# Reshaping a minibinder against a bacterial DUF86 protein

The target was a bacterial DUF86 domain-containing protein, or possibly a single domain of it. Its site was a largely helical surface, with aliphatic side chains through the middle and loops and charged residues around the rim.

Target sequence: MSKTDKVRLRHILDAANQAIAFTQGRNRADLDTDTMLALAVVRLIEILGEAAKNVSQGTKDSIPDIPWRQIAGTRDRLSHAYFDVNLDII

Starting minibinder, 89 residues: MSSEALKEIREIYFENHDPNIHFKSLDDPIDFAIFVALLIGDVLKDDPDLKKELEEQADNIEKIIEERGGPNAEFLLEMVKIFKESLKQ

Modelled complex:
């Protein structure tokens, strides 16, 4: 695994952890009522998906137990979860 | 780096859910973020500079899963327990 791919993996981890940290002390319903929280979480999920997309195919093939396509496909997940509630930002 | 934790997580996940259907059931973005953090954390666990951070992350994630509840809580708790055990290597 290249040093560049390790940095990309760290970016995935950091974005995921930051989204998790924003929900500390919050209810599940707060994503529906706090627009700033919802937009921040959406952006962080987009960031982790972009980083996962940029991981080299060689690294992805070396770790086949990771569902790389599903992680990188955050746009489809966001349209399913958030466009059902009419969020304008992608 | 051991893939034993990832294999165990996949076996638990697939034994209980179709992977394509289960990713749609992880439509809560924080449940999804937790799932991703635990998988990627397991890939990075052999980096000695990250080990303490990953241990603290696992403890925090476990607490957050317990506080949030929801339909994926039992699965995500099993993932974090497997991950924490893999960190002890």

All structures and effects on binding described here were computed from a model, and none was measured.

The binder's second helix lay across the site, placing Ile30, Phe32, Ala33, Val36 and Ile40 against nonpolar target residues. Its first helix met the target loop around Asp65, while its third ran from target Arg10 to Arg28. Each design was made by swapping residues in the incumbent, the best design up to that point.

## 1. I30L/I34W

I30L/I34W was predicted to diminish binding, so the starting design remained the incumbent. Binder Ile30 had rested on target Ala19, Ile20, Thr23 and Val41. Leucine, which branches farther from the backbone, traded the first two for target Leu31. Binder Trp34 added bulk but found no partner beyond target Ile20, and binder Asp28 lost its salt bridge to target Arg28. A poorer fit around target Ile20 seemed plausible, though either swap could have caused it.

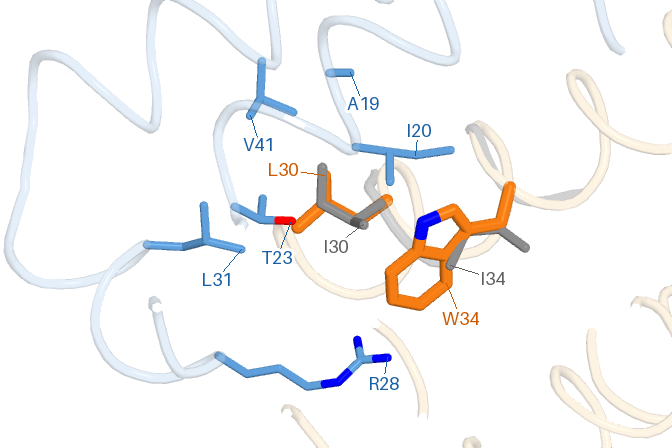
I30L/I34W near target Ala19, Ile20, Thr23, Leu31 and Val41, with old side chains gray, new ones orange and target residues blue. In every panel, a dashed line is a polar contact in that particular model; the text counts only contacts that most of the models share.

## 2. D28Y/R68W

D28Y/R68W left predicted affinity about the same and was not kept. Binder Arg68 had sat close to the like charge of target Arg28, whereas tryptophan spread a neutral ring over that residue and target Thr23, Arg26, Asn27 and Leu31. Binder Tyr28, however, gave up the aspartate's salt bridge and found no stable partner. A gain and a loss may have cancelled.

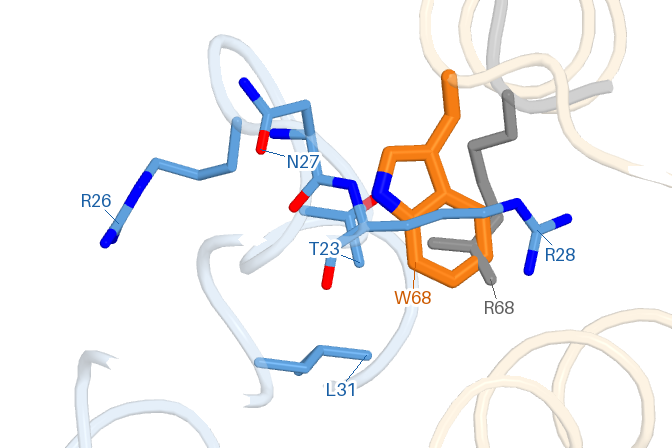
R68W beside target Thr23, Arg26, Asn27, Arg28 and Leu31.

## 3. F23V/F32Y/I40V/L44I

With F23V/F32Y/I40V/L44I, the modelled interaction got weaker. Shortening binder Ile40 to valine cost the contact with target Trp68, and binder Ile44 no longer reached target Leu13. Binder Val23 exchanged target Pro67 for Arg77, while binder Tyr32 gained a hydrogen bond to the backbone of target Ile71. Thinner hydrophobic packing may have outweighed that bond, but the four effects could not be separated.

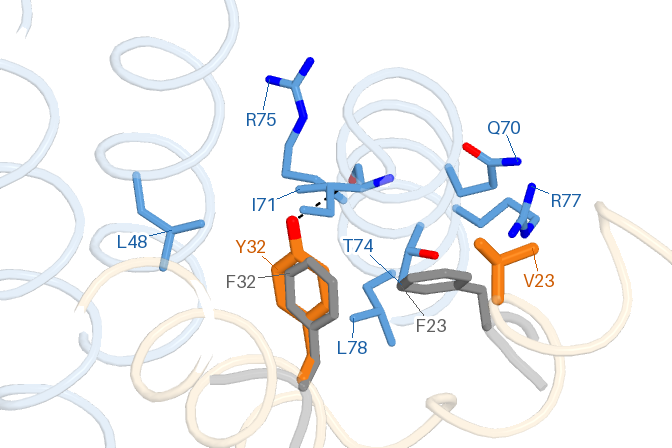
F32Y/F23V among target Leu48, Gln70, Ile71, Thr74, Arg77 and Leu78.

## 4. L39I/I40A

Predicted affinity decreased sharply with L39I/I40A. Binder Ile40 had nestled among target Leu9, Ile12 and Trp68, but alanine reached only target Leu13. Binder residue 39 shifted from target Pro67 to Ile66, and binder Phe35 and Val36 lost target Pro67 and Ile71, respectively. Leaving a hydrophobic pocket underfilled was a likely cause, although the neighbouring swap may have contributed.

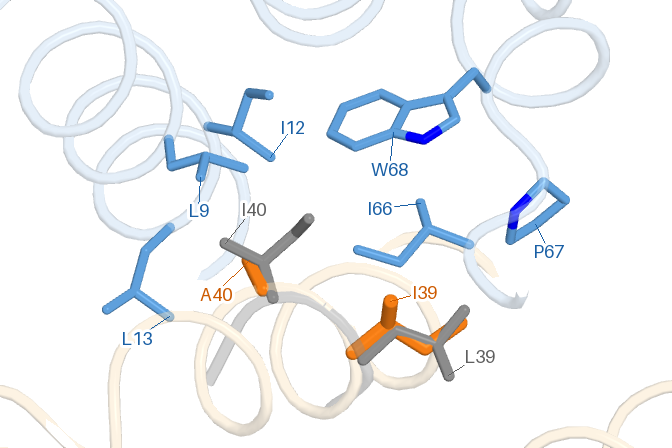
I40A/L39I with target Leu9, Ile12, Leu13, Ile66, Pro67 and Trp68.

## 5. M1Q/D27G

M1Q/D27G was predicted to boost binding, and this design became the incumbent. Binder residue 1 had no lasting contact in either form. Binder Asp27 had only grazed target Arg77 and His80, and glycine only grazed target Arg28. Elsewhere, binder Phe23 moved to target Leu78, while binder Lys7 and Phe14 picked up target Asp65 and Pro67. Those same contacts had appeared in design 1, so they did not readily explain the gain.

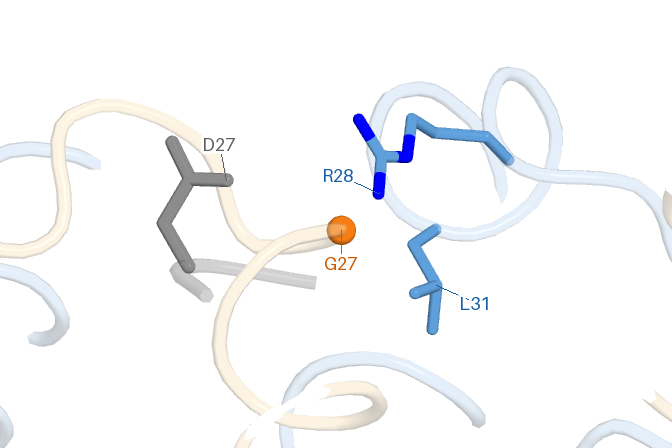
D27G near target Arg28 and Leu31, with the old binder laid onto the new pose.

## 6. P19K/A33L/F35L/L44G

The P19K/A33L/F35L/L44G design was predicted to bind worse than the new incumbent. Binder Ala33 had fitted against target Ala16 and Ile20. Leucine met target Ile20 and Ile45 instead, and the pose shifted, perhaps because the helices had little room between them. Binder Leu35 and Gly44 lost target Pro67 and Leu9, respectively, and binder Lys19 engaged nothing consistently. Crowding and lost packing could both have mattered.

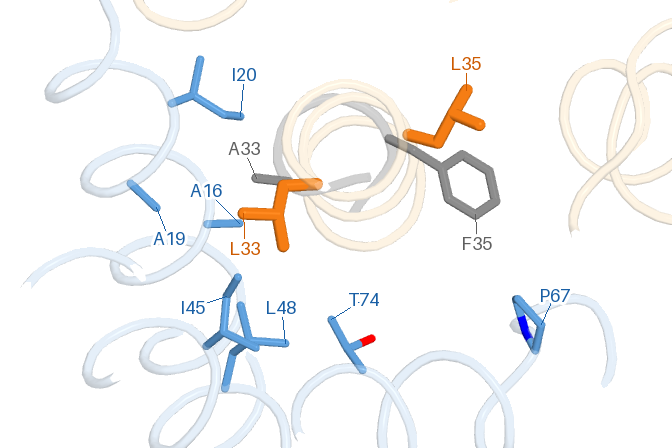
A33L/F35L with target Ala16, Ile20, Ile45 and Pro67.

## 7. L6I/L26V/G27S/I34V

L6I/L26V/G27S/I34V made little difference to predicted binding, and the incumbent stayed. The aliphatic swaps preserved their partners: binder Ile6 lay on target Asp65 and Ile66, and binder Val34 on target Ile20. Binder Val26 kept target Leu31 and Ala38 and added Tyr82, while binder Ser27 had no settled contact. Similar side chains appeared to be doing similar work.

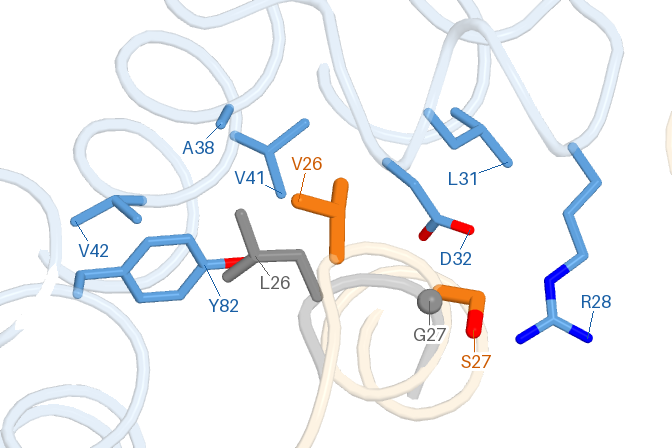
L26V/G27S near target Arg28, Leu31, Ala38 and Tyr82.

## 8. F23W/S25P/L26I/V36F

The modelled interaction got much weaker with F23W/S25P/L26I/V36F. Binder Phe23 had lain against target Thr74 and Leu78, but the larger tryptophan found no stable seat. Binder Ile26 left target Leu31 and Ala38, and binder Pro25, with its restricted backbone, merely brushed target Arg77. Binder Phe36 reached additional target residues, Ile12 and Ala52, yet binder Ile40 lost Ile12. The new ring may have displaced its neighbour while the loop came loose.

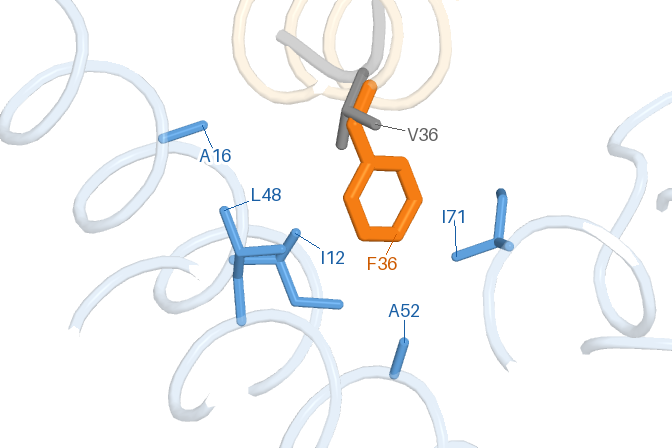
V36F among target Ile12, Ala16, Leu48, Ala52 and Ile71.

## 9. E53F/Q57S

Predicted affinity held roughly level with E53F/Q57S, which was not carried forward. Binder Glu53 had formed a salt bridge with target Arg10 but also sat near the like charge of target Asp14. Phenylalanine replaced both interactions with packing against target Arg10 and Leu13. Binder Ser57 lost the longer glutamine's hydrogen bond to target Asn17. Either these polar contacts contributed little, or the new packing made up for them.

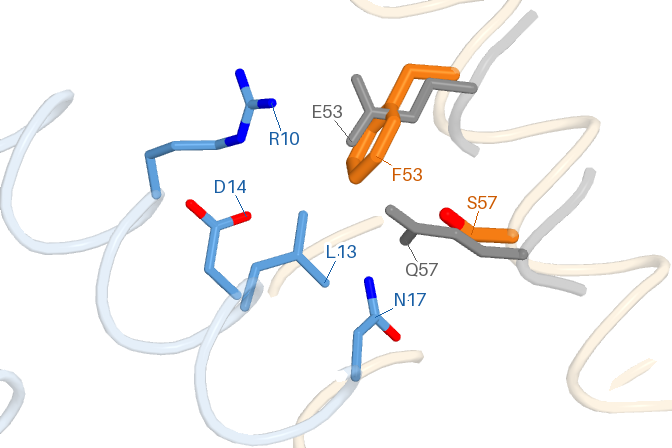
E53F/Q57S opposite target Arg10, Leu13, Asp14 and Asn17.

## 10. G27E/D28Q/L44F/I64S

G27E/D28Q/L44F/I64S was predicted to bind about as well as the incumbent and did not replace it. The salt bridge to target Arg28 passed from binder position 28 to Glu27, suggesting that the acid could be supplied from either place. Binder Phe44 extended beyond target Leu9 to Arg10 and Leu13, while binder Ser64 surrendered most of the packing against target Ile20 and Gln24. These changes may have offset each other.

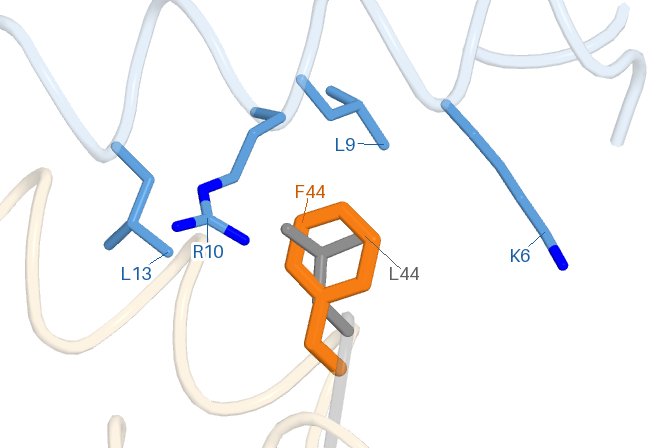
L44F beside target Lys6, Leu9, Arg10 and Leu13.

## 11. A33D/I40Y

A33D/I40Y was predicted to diminish binding severely. The binder could not be placed reliably, so only the old contacts offered clues. Aspartate would have put a charge where binder Ala33 met the nonpolar target Ala16 and Ile20. Tyrosine would have brought a large, polar-tipped ring to where binder Ile40 met target Leu9 and Ile12. Either could have disrupted the centre of the interface.

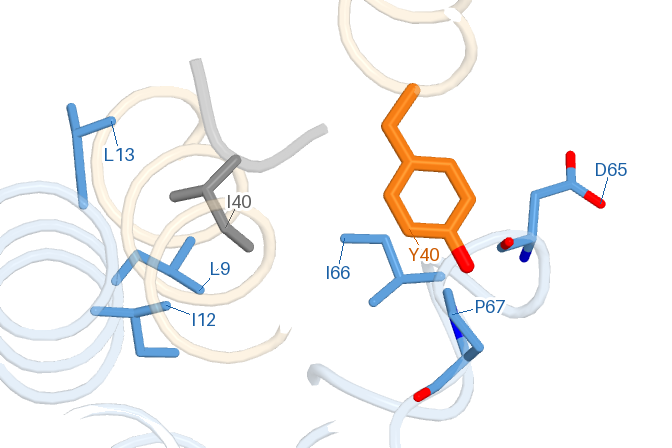
I40Y laid onto the earlier design's pose, near target Leu9, Ile12, Leu13 and Ile66.

## 12. F23L/I34M/V43I/L50E

With F23L/I34M/V43I/L50E, predicted affinity decreased. Binder Ile43 added target Leu9, Ile66 and Trp68 to its contact with Ile63, and binder Glu50 formed a salt bridge with target Arg10. However, binder Leu23 left target Thr74 and Leu78 for Pro67 and Gln70. Binder Met34 stayed on target Ile20, but binder Ile64 lost it. The losses may have mattered more than the additions, though no single swap could be blamed.

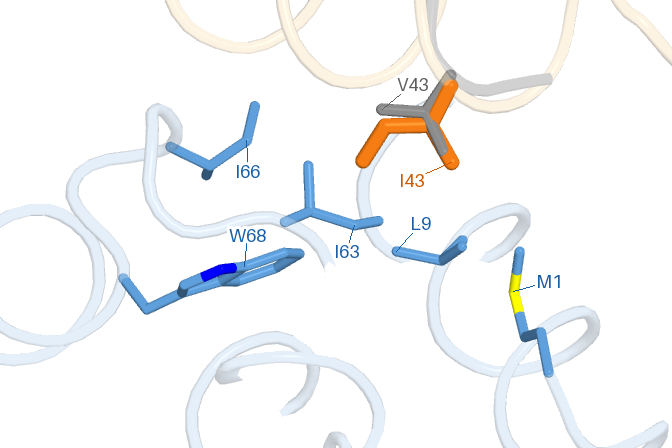
V43I near target Leu9, Ile63, Ile66 and Trp68.

## 13. L6I/L26V/P29M/R68L

The modelled interaction got stronger with L6I/L26V/P29M/R68L, and all four swaps entered the incumbent. Binder Pro29 had scarcely reached the target, whereas the flexible methionine lay among target Val41, Val42, Leu78 and Tyr82. Binder Leu68 removed a positive charge beside target Arg28, made a backbone hydrogen bond with it and also rested on target Leu31. Binder Val26 added target Asp32 and Val41, binder Ile6 kept the old contacts, and the binder loop gained hydrogen bonds to target Asp76 and Arg77.

Since L6I/L26V had been part of the neutral design 7, better packing at 29 and charge relief at 68 looked the likelier causes, although neither was isolated.

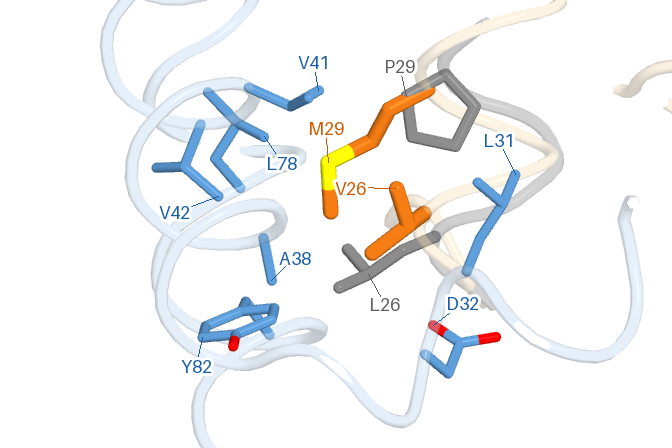
L26V/P29M among target Leu31, Asp32, Val41, Val42, Leu78 and Tyr82.

## 14. I6A/L76K

I6A/L76K left the modelled interaction essentially unchanged and was set aside. Binder Ala6 only skimmed target Asp65 and Ile66, where isoleucine had packed. Binder Lys76 put a like charge near target Arg28, which leucine had hardly reached. Both changes looked unfavorable chemically, so their tolerance suggested that these positions bore little load.

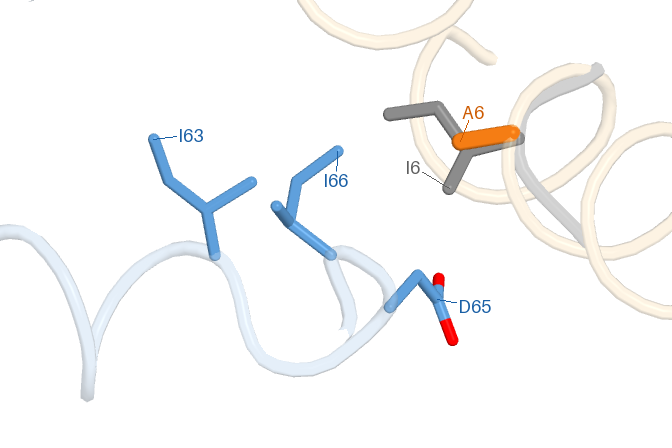
I6A beside target Ile63, Asp65 and Ile66.

## 15. H22K/L68M/N72S/F83H

H22K/L68M/N72S/F83H had no clear effect on predicted affinity, and the incumbent stood. Binder Lys22 lost target His80 and Ala81 but kept Arg77 and the hydrogen bond to the Asp76 backbone. Binder Met68 reproduced leucine's contacts, binder Ser72 replaced packing against target Arg28 with a hydrogen bond, and binder residue 83 remained unengaged. Most interactions were thus preserved or replaced.

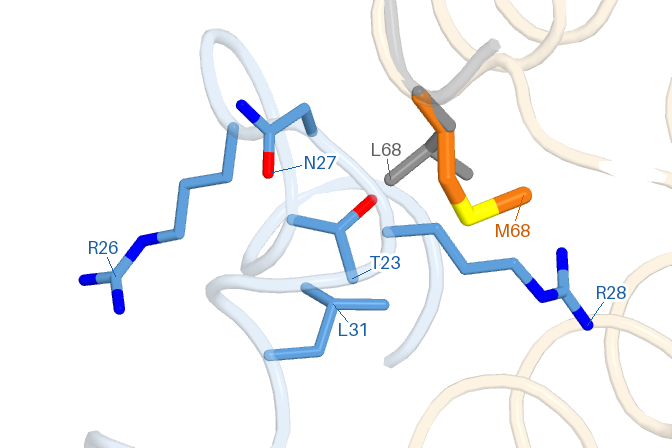
L68M near target Thr23, Arg26, Asn27, Arg28 and Leu31.

## 16. D18L/N72G

D18L/N72G was predicted to bind much like the incumbent and was not adopted. Binder Leu18 lost a backbone hydrogen bond to target Arg77. Around target Arg28, binder residue 72 lost its packing and binder Asp28 its salt bridge, while binder Gly69 gained a backbone hydrogen bond. These rim contacts seemed dispensable or easily exchanged.

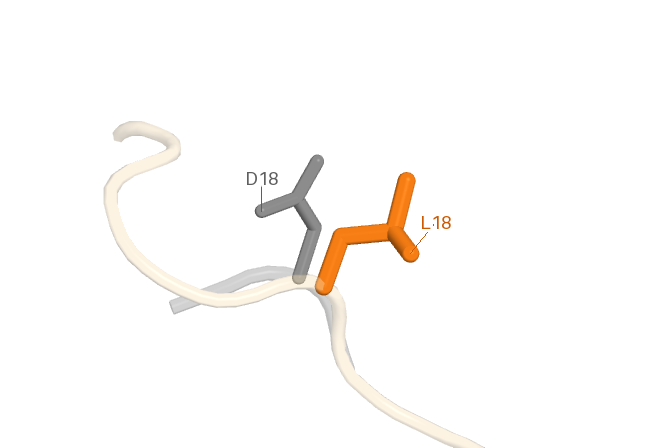
D18L, with no target residue close enough to be drawn.

## 17. M29I/L39V

Predicted binding was little altered by M29I/L39V, so neither swap was retained. Binder Ile29 kept target Val41 and Leu78 and traded Val42 and Tyr82 for Ile45, suggesting that this patch accepted more than one hydrophobic shape. The shorter binder Val39 lost target Pro67 and only brushed Ile66, without evident net cost.

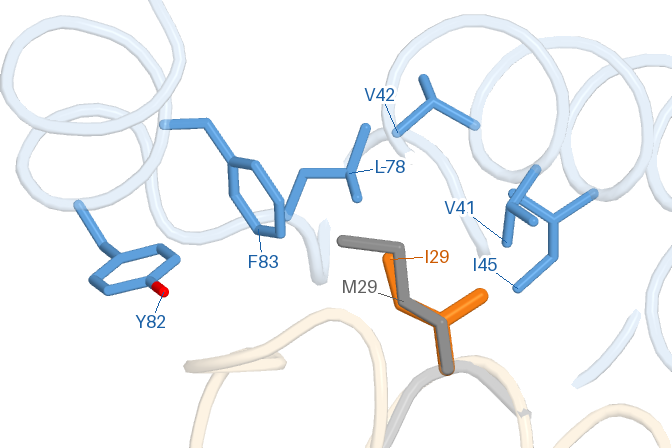
M29I among target Val41, Val42, Ile45, Leu78 and Tyr82.

## 18. L44Q/E53D

With L44Q/E53D, predicted affinity stayed about the same, and the incumbent was kept. Binder Gln44 still leaned on target Leu9, presumably through its methylene groups. Binder Asp53 withdrew from both the salt bridge with target Arg10 and the like charge of target Asp14, so an attraction and a repulsion may have vanished together.

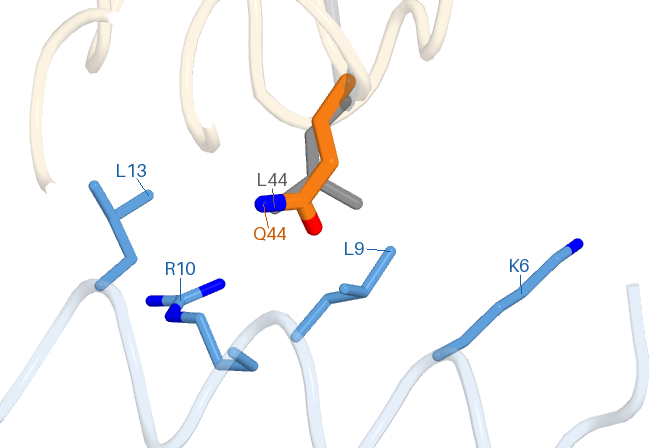
L44Q beside target Lys6, Leu9, Arg10 and Leu13.

## The resulting binder and what the target favored

Design 13 was the best overall. It carried M1Q/L6I/L26V/D27G/P29M/R68L and was predicted to bind far better than the start, with a confidently modelled interface.

Final sequence: QSSEAIKEIREIYFENHDPNIHFKSVGDMIDFAIFVALLIGDVLKDDPDLKKELEEQADNIEKIIEELGGPNAEFLLEMVKIFKESLKQ

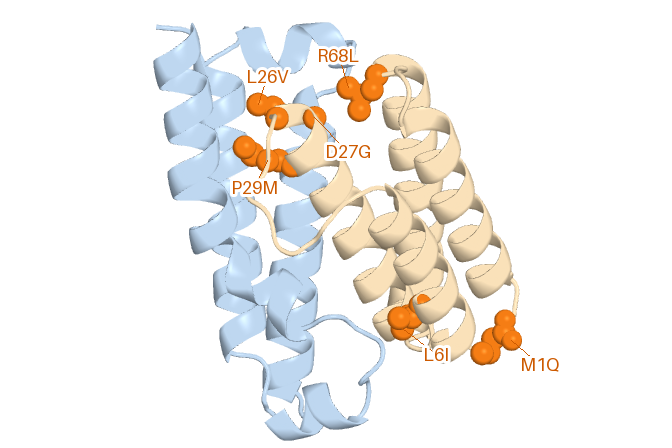
The whole final complex, with the target pale blue, the binder pale orange and side chains that differ from the start shown as orange spheres.

Because swaps always came in groups, preferences at single positions remained inferences. The predictions favored a closely fitted hydrophobic face on the binder's second helix: a small Ala33 against target Ala16 and Ile20, and Ile40 among target Leu9, Ile12 and Trp68, supported by binder Ile30, Phe32 and Val36. They also favored Phe23 in the preceding binder loop, beside target Leu78. Every design that altered binder position 23, 33 or 40 was predicted to bind worse.

Around that core, the predictions favored methionine or isoleucine at binder 29, facing target Val41 and Leu78. Near target Arg28, the best arrangement had leucine or methionine at binder 68, glycine at 27 and an acid close by, while binder positions 6, 18, 53 and 72 were forgiving. The changes to avoid, on these predictions, were bulk or charge at binder 33, a smaller or aromatic residue at 40, replacement of Phe23, and possibly large rings at 34 or 36.